Q: The target is a thioredoxin-related protein from Deinococcus: MTEPAVQTRFVLLTQDNCPNCERLKLMLAKPLRGQFDDQIVTVHREQAASEFEALAAEYSVQSTPALIDRERGEVLRNTGGLGEVKNFLTA

The starting nanobody, numbered sequentially like the target, is: QVQLVESGGGLVQAGGSLRLSCAASGFTVSDYDMAWFRRAPGKEREFVAYIDRYDGDTEYTDSVKGRFTISRDHAKNTVSLQMNSLRPEDTAVYYCAKLSIKSSKAYWYWGQGTRVTVSA

In silico complex, binder last:
Amino acid sequence: MTEPAVQTRFVLLTQDNCPNCERLKLMLAKPLRGQFDDQIVTVHREQAASEFEALAAEYSVQSTPALIDRERGEVLRNTGGLGEVKNFLTA
Amino acid sequence: QVQLVESGGGLVQAGGSLRLSCAASGFTVSDYDMAWFRRAPGKEREFVAYIDRYDGDTEYTDSVKGRFTISRDHAKNTVSLQMNSLRPEDTAVYYCAKLSIKSSKAYWYWGQGTRVTVSA
């Protein structure tokens, strides 16, 4: 069994029926041109419930979407602004 | 009913400027993320410029950065693209777009487009 060799820095927590999650994904793909995609792993509540709940508990996340920076131990909870998202991902 | 109508396209010499306008109806422009895309002959649509619905933060594709400016006018309910220092490679049909969410998927709702031709 081979473990993944690459540790992604950022986690995106998402779930079903989340319009803001879908907006953030489109923002990452189009205006941000996918430049951060290889640094973000998405953990979807309904598909990976145990991992999702563990991360949400560890980082005190109460709603989706949320971006977690595992290097800094920080969370971006308000993902509405393009500038805030970009600044978080480049910090 | 949602409508986006682009205008301001035309023929311009390289180095010149054009200002594109997008008149929106059926929604308030400042409530949505808005963008401009373009399609050159024989190519797929590509992203050009984006303005978010929050603080009006903008982002541009690298090839137009510093030359193009996206803006919006709340009173006229329009989105504009100021295009300066135009180059022949900017020749394309330019589309105004509204970010929409339907059935939990995000997509772009497109206008009809306006043609920009930049001659050498």
């Amino acid at each position: 069994m081979t473990e993944p060799a690459v540790q992604t820095r950022f986690v995106l927590l998402t779930q079903d029926n989340c319009p803001n999650c879908e907006r953030l994904k489109l923002m990452l793909a189009k205006p941000l041109r996918g430049q951060f995609d290889d640094q973000i792993v998405t953990v979807h509540r309904e598909q990976a419930a145990s991992e999702f709940e563990a991360l949400a508990a560890e980082y005190s996340v109460q709603s989706t979407p949320a971006l977690i920076d595992r290097e800094r131990g920080e969370v971006l909870r308000n993902t509405g602004g393009l500038g805030e998202v970009k600044n978080f991902l480049t910090a | 009913q949602v409508q986006l109508v682009e205008s301001g396209g035309g023929l311009v010499q390289a180095g010149g400027s054009l200002r594109l306008s997008c008149a929106a109806s059926g929604f308030t422009v400042s409530d949505y993320d808005m963008a401009w895309f373009r399609r050159a002959p024989g190519k797929e649509r590509e992203f050009v410029a984006y303005i978010d619905r929050y603080d009006g933060d903008t982002e541009y594709t690298d090839s137009v950065k510093g030359r193009f400016t996206i803006s919006r006018d709340h009173a006229k309910n329009t989105v504009s693209l100021q295009m300066n220092s135009l180059r022949p490679e900017d020749t394309a049909v330019y589309y105004c777009a509204k970010l929409s969410i339907k059935s939990s998927k995000a997509y772009w709702y497109w206008g009809q487009g306006t043609r920009v031709t930049v001659s050498a």

A: Every structure and binding outcome here is a computed prediction, not a measurement.

Q: What does E59Y in the binder's CDR2 do?

A: It is expected to reduce affinity sharply. In the parent, E59 rests against target P31 and forms salt bridges with target R33 and K86. Tyrosine lacks the charge for those bridges, which may be why this design has no reliable binding pose.

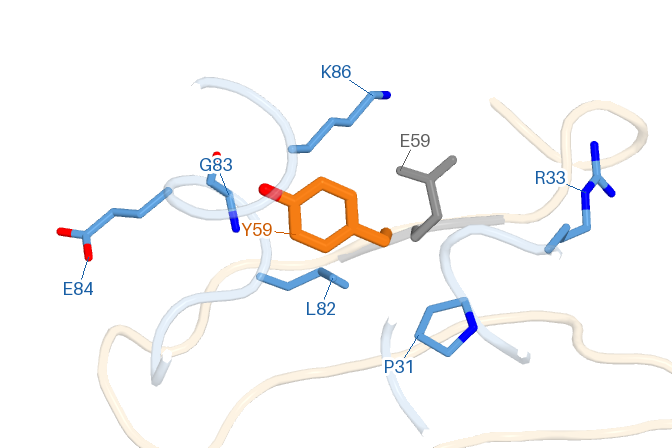
E59Y is shown near target P31, R33 and K86, with the old side chain gray, the new one orange and target residues blue. Each close-up shows one of several predicted models, with close polar atoms joined by dashes; the text follows the consensus of the predictions, so the two can differ.

Q: And S104M, in CDR3?

A: Predicted affinity is essentially unchanged, so the parent stays. Serine only grazes target N17 and E22, while methionine lies against N17. That added contact with a polar loop residue seems to be worth little.

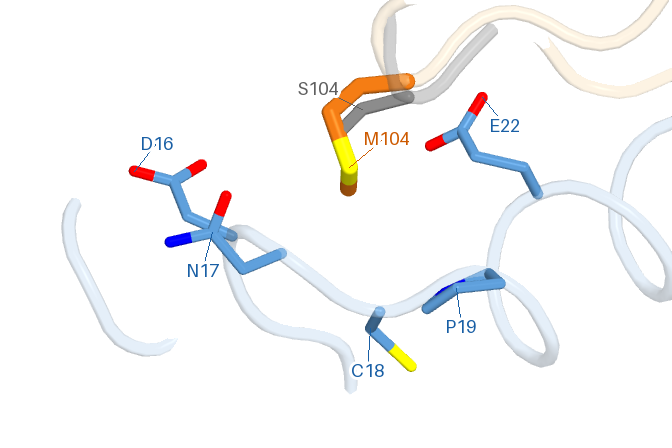
S104M is shown with target N17, P19 and E22.

Q: What happens with E59R?

A: A large reduction in affinity is expected, and the binder can no longer be placed with confidence. The mutation puts a positive charge where glutamate pairs with target R33 and K86, so attraction plausibly turns into repulsion.

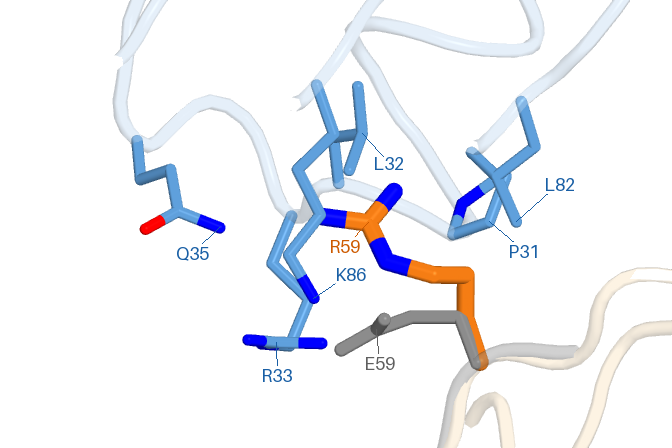
E59R is overlaid on the parent's pose beside target P31, R33 and K86.

Q: How does E59W fare?

A: It too is expected to reduce affinity greatly. Tryptophan offers a broad ring that could in principle cover target P31, but it cannot replace the two salt bridges. No dependable pose emerges, so its own contacts are unknown.

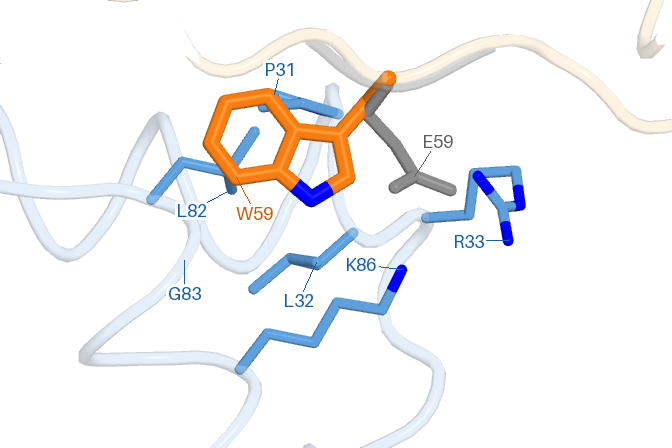
E59W is laid onto the parent's pose near target P31, R33, L82 and K86.

Q: What about E59L?

A: Leucine is expected to reduce affinity, though less severely than the other replacements, and the pose is again uncertain. It is close to glutamate in size, which suggests that losing the charge beside target R33 and K86 is costly even without added bulk. The parent keeps E59.

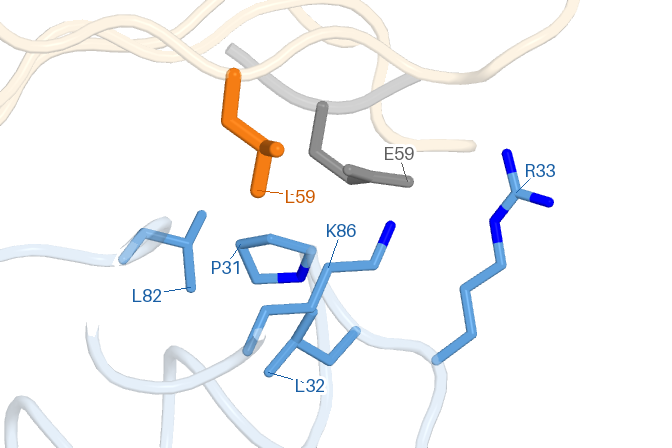
E59L is shown among target P31, L32, R33 and K86.

Q: What does I101L do in CDR3?

A: This mutation is expected to enhance affinity. Isoleucine sits against target P19, whereas leucine, branching farther from the backbone, meets target R23. Elsewhere, binder E59 gains contact with target L32 and L82. The different hydrophobic shape may let the whole binder settle more closely. This design becomes the parent.

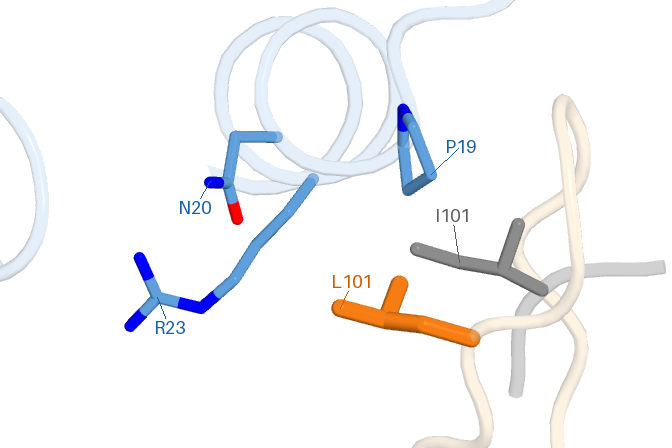
I101L is shown beside target P19, N20 and R23.

Q: How about D52E, in CDR2?

A: It is expected to reduce affinity. Aspartate touches target L82 and hydrogen-bonds to its backbone. Glutamate keeps both interactions and also reaches target G81, but binder Y54 loses its contacts with target R23, G80 and G81. The extra methylene seems to be accommodated at that neighbor's expense.

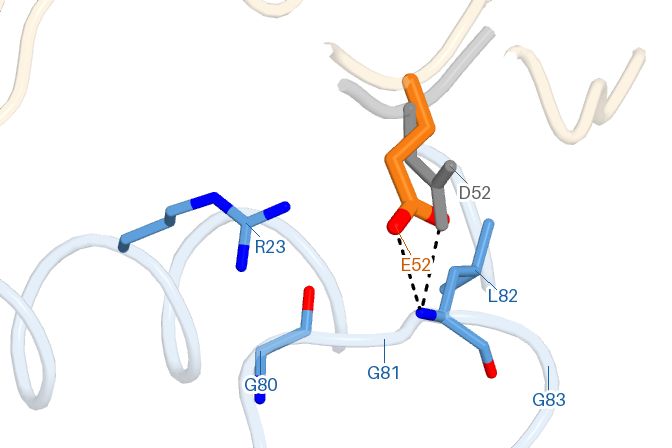
D52E is shown with target R23, G80, G81 and L82.

Q: And D52Y?

A: Here the expected reduction in affinity is large, with no trustworthy pose. A bulky ring probably cannot fit where the short aspartate bonds to the backbone of target L82. Both replacements point to limited room at this position, and D52 stays.

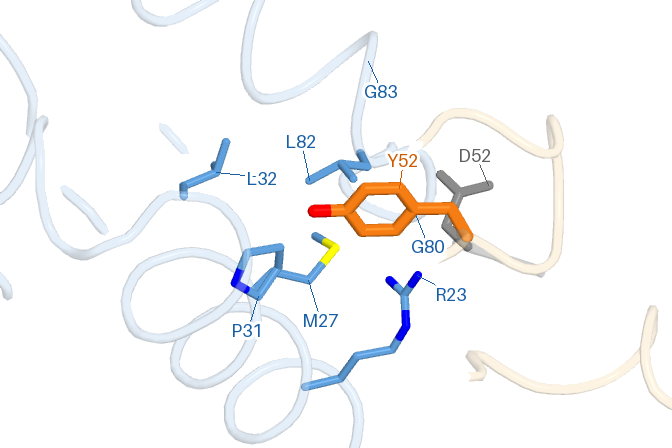
D52Y is overlaid on the parent's pose near target M27, G80 and L82.

Q: What does E59R do now that the parent carries L101?

A: Once more it is expected to reduce affinity steeply. In this parent, E59 nestles against target P31, L32 and L82 while bridging to R33 and K86. Arginine leaves the binding pose unresolved, presumably through the same charge conflict as before.

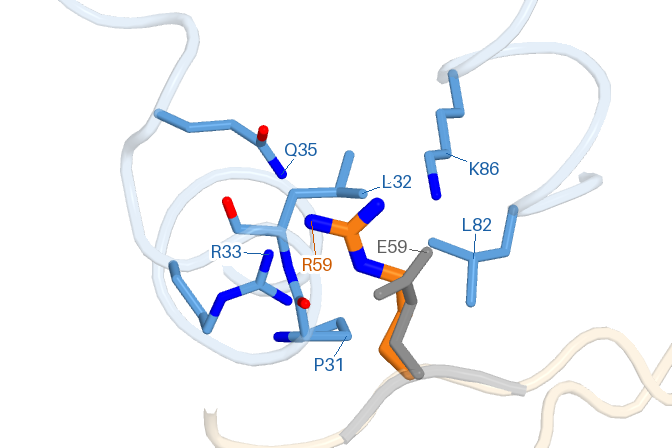
E59R is laid onto the parent's pose among target L32, R33, L82 and K86.

Q: What about D33E in CDR1 together with E59M?

A: The pair is expected to reduce affinity. Binder E33 preserves the salt bridge that aspartate makes with target R23. Binder M59 lies against target P31, L82 and K86, but forms no salt bridges. Binder F37 gains contact with target K30, and binder A106 with target L26, while binder Y54 comes away from target R23, G80 and G81. The missing charge at position 59 is a likely contributor, but the two mutations cannot be judged separately. Neither is kept.

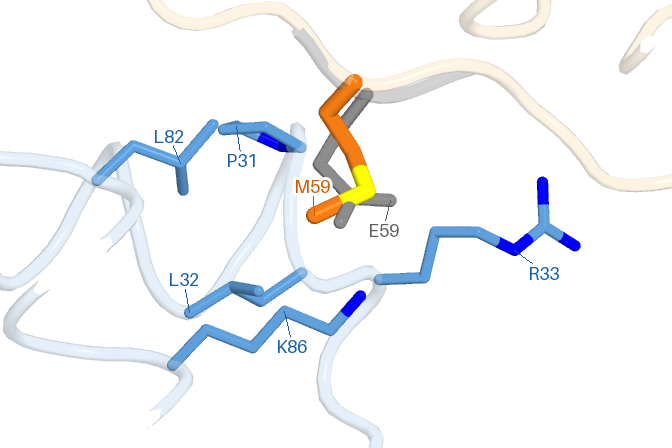
E59M is shown with target P31, R33, L82 and K86.

Q: How does D57L in CDR2 turn out?

A: Reduced affinity is expected, so the parent stands. Aspartate touches target L82 and hydrogen-bonds to the backbone of target G83, while leucine merely rests against G83. This stretch of backbone apparently prefers a polar partner, which a hydrocarbon side chain cannot be.

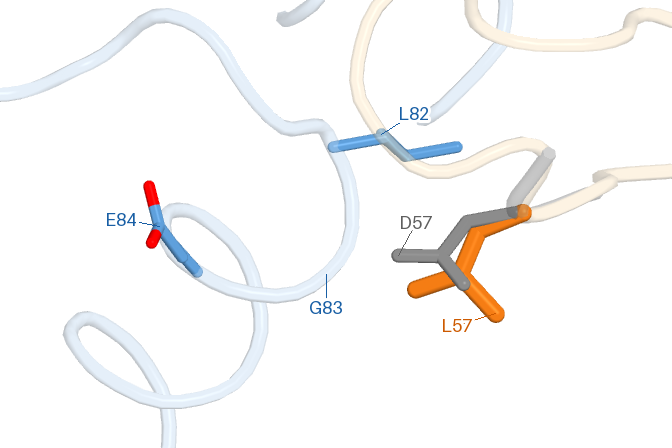
D57L is shown beside target L82, G83 and E84.

Q: And R53Y, in the same loop?

A: It is expected to enhance affinity. Binder R53 presses against target R23, bringing two positive charges together. Tyrosine keeps the contact without the charge, which probably relieves repulsion. Binder Y54 also trades its contact with target R23 for a hydrogen bond to target N78, and binder D57 no longer lies against target L82. R53Y joins I101L in the parent.

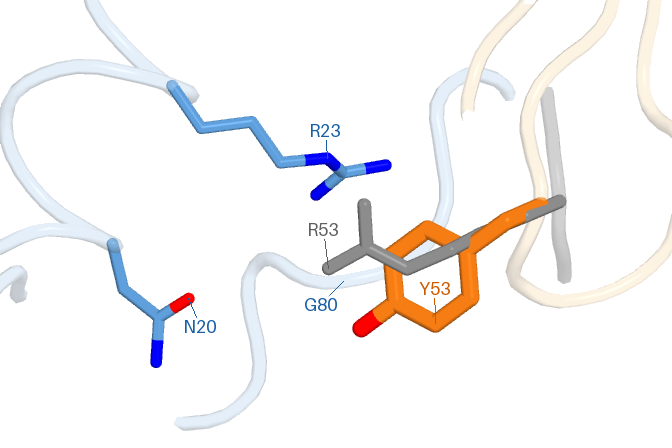
R53Y is shown with target N20, R23 and G80.

Q: What comes of combining D57R and L101V?

A: Together they are expected to reduce affinity greatly, and no convincing pose is found. In the parent, D57 bonds to the backbone of target G83, and L101 now touches both target P19 and R23. Arginine is unlikely to reproduce that bond, and the shorter valine may not span the same surface. Either or both could be responsible, and both are dropped.

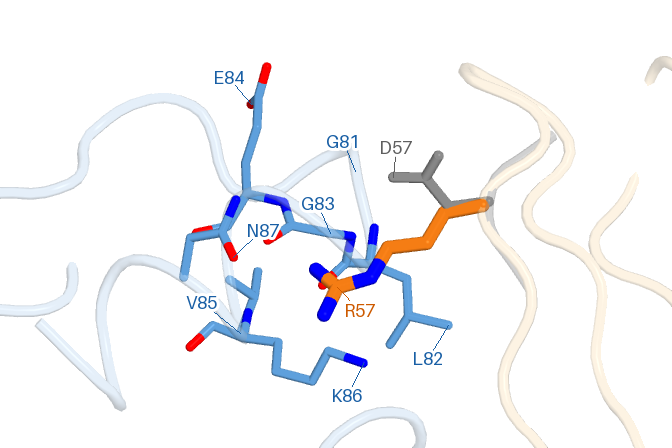
D57R is overlaid on the parent's pose near target G83, E84 and K86.

Q: What about D55N in CDR2 with K102E in CDR3?

A: Enhanced affinity is expected for this design, which becomes the parent. Neither original residue has a steady contact with the target. Binder N55 only brushes target G81 and E84, and binder E102 hardly reaches target P19, so the contacts do not explain the gain. Removing a negative charge near target E84 might help, but neither mutation can be credited alone.

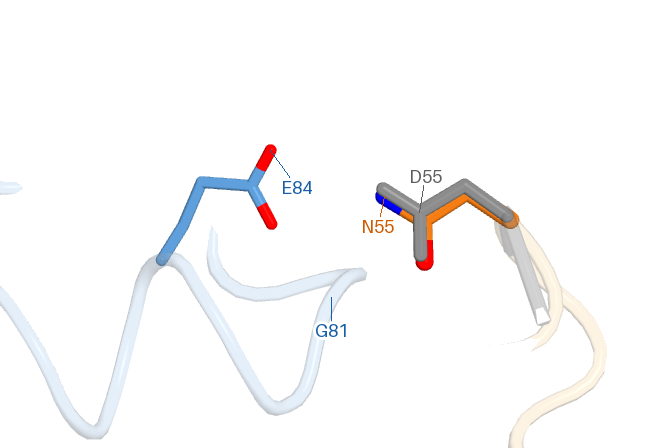
D55N is shown beside target G81 and E84.

Q: How does Y54E in CDR2 do?

A: The mutation is expected to reduce affinity and is not kept. Tyrosine lies over target G80 and G81 and hydrogen-bonds to target N78. Glutamate still touches the glycines but loses that bond, and binder E59 slips away from target L32. Glycines leave the backbone exposed, which likely suits a flat ring better than a flexible acid.

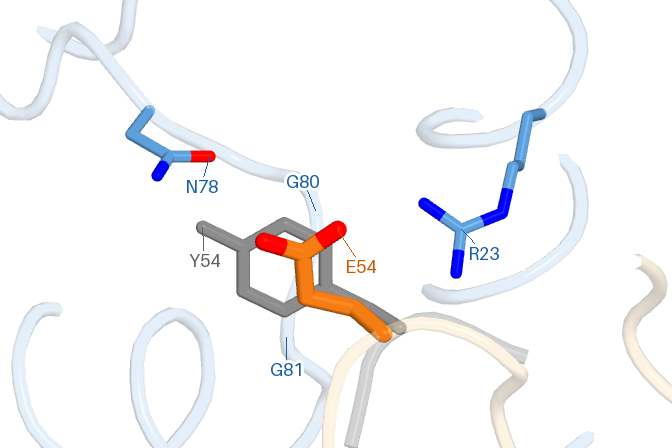
Y54E is shown with target N78, G80 and G81.

Q: And S103N, in CDR3?

A: Affinity is expected to stay about the same, and the parent is retained. Serine's backbone hydrogen-bonds to the backbone of target C18. Asparagine makes no consistent contact, and binder A106 also loses touch with target E22. The contacts do not show why these losses cost so little.

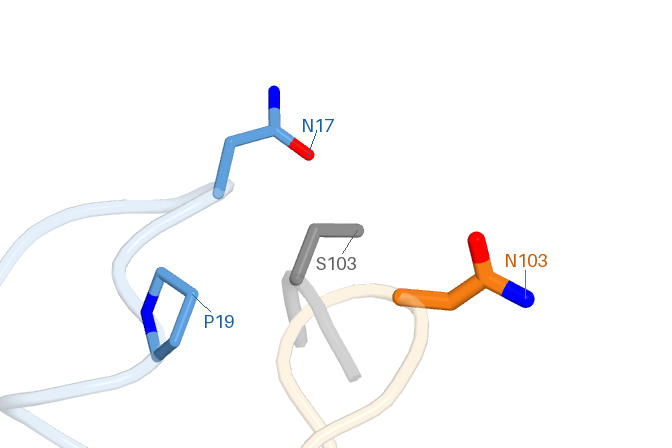
S103N is shown near target N17 and P19.

Q: Which design is best overall?

A: It is the one carrying R53Y, D55N, I101L and K102E. Together these mutations are expected to enhance affinity greatly over the starting nanobody, and the interface is predicted with confidence. Its sequence is: QVQLVESGGGLVQAGGSLRLSCAASGFTVSDYDMAWFRRAPGKEREFVAYIDYYNGDTEYTDSVKGRFTISRDHAKNTVSLQMNSLRPEDTAVYYCAKLSLESSKAYWYWGQGTRVTVSA

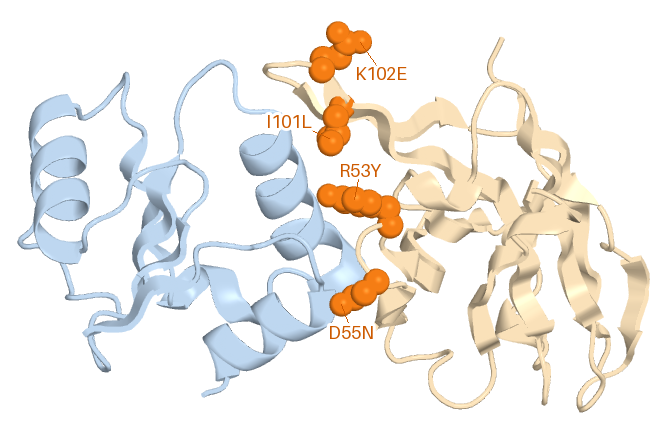
The whole final complex is shown with the target pale blue, the binder pale orange and the side chains that differ from the start as orange spheres.

Q: What does this target want from a binder?

A: The predictions favor acidic residues facing the target's basic ones. The clearest case is binder E59, which pairs with target R33 and K86. Binder D33 and D62 also form salt bridges, with target R23 and R33 respectively, though no design isolates their worth.

Along the target's stretch from N78 to G83, the predictions favor short hydrogen-bonding side chains at binder positions 52 and 57, both aspartate here, and tyrosine at 54. Beside target R23, they prefer neutral tyrosine to arginine at binder position 53, and leucine to isoleucine at 101. Binder N55 and E102 are favored as a pair. Binder F47, Y50, L99 and W108 supply hydrophobic contact around target L26, M27, P31 and L82, but remain untested, while the mutations at binder positions 103 and 104 make little difference.

The predictions argue against removing or reversing the charge at binder position 59, enlarging 52, putting a hydrophobic side chain at 57, replacing the ring at 54 with an acid, or placing a positive charge against target R23.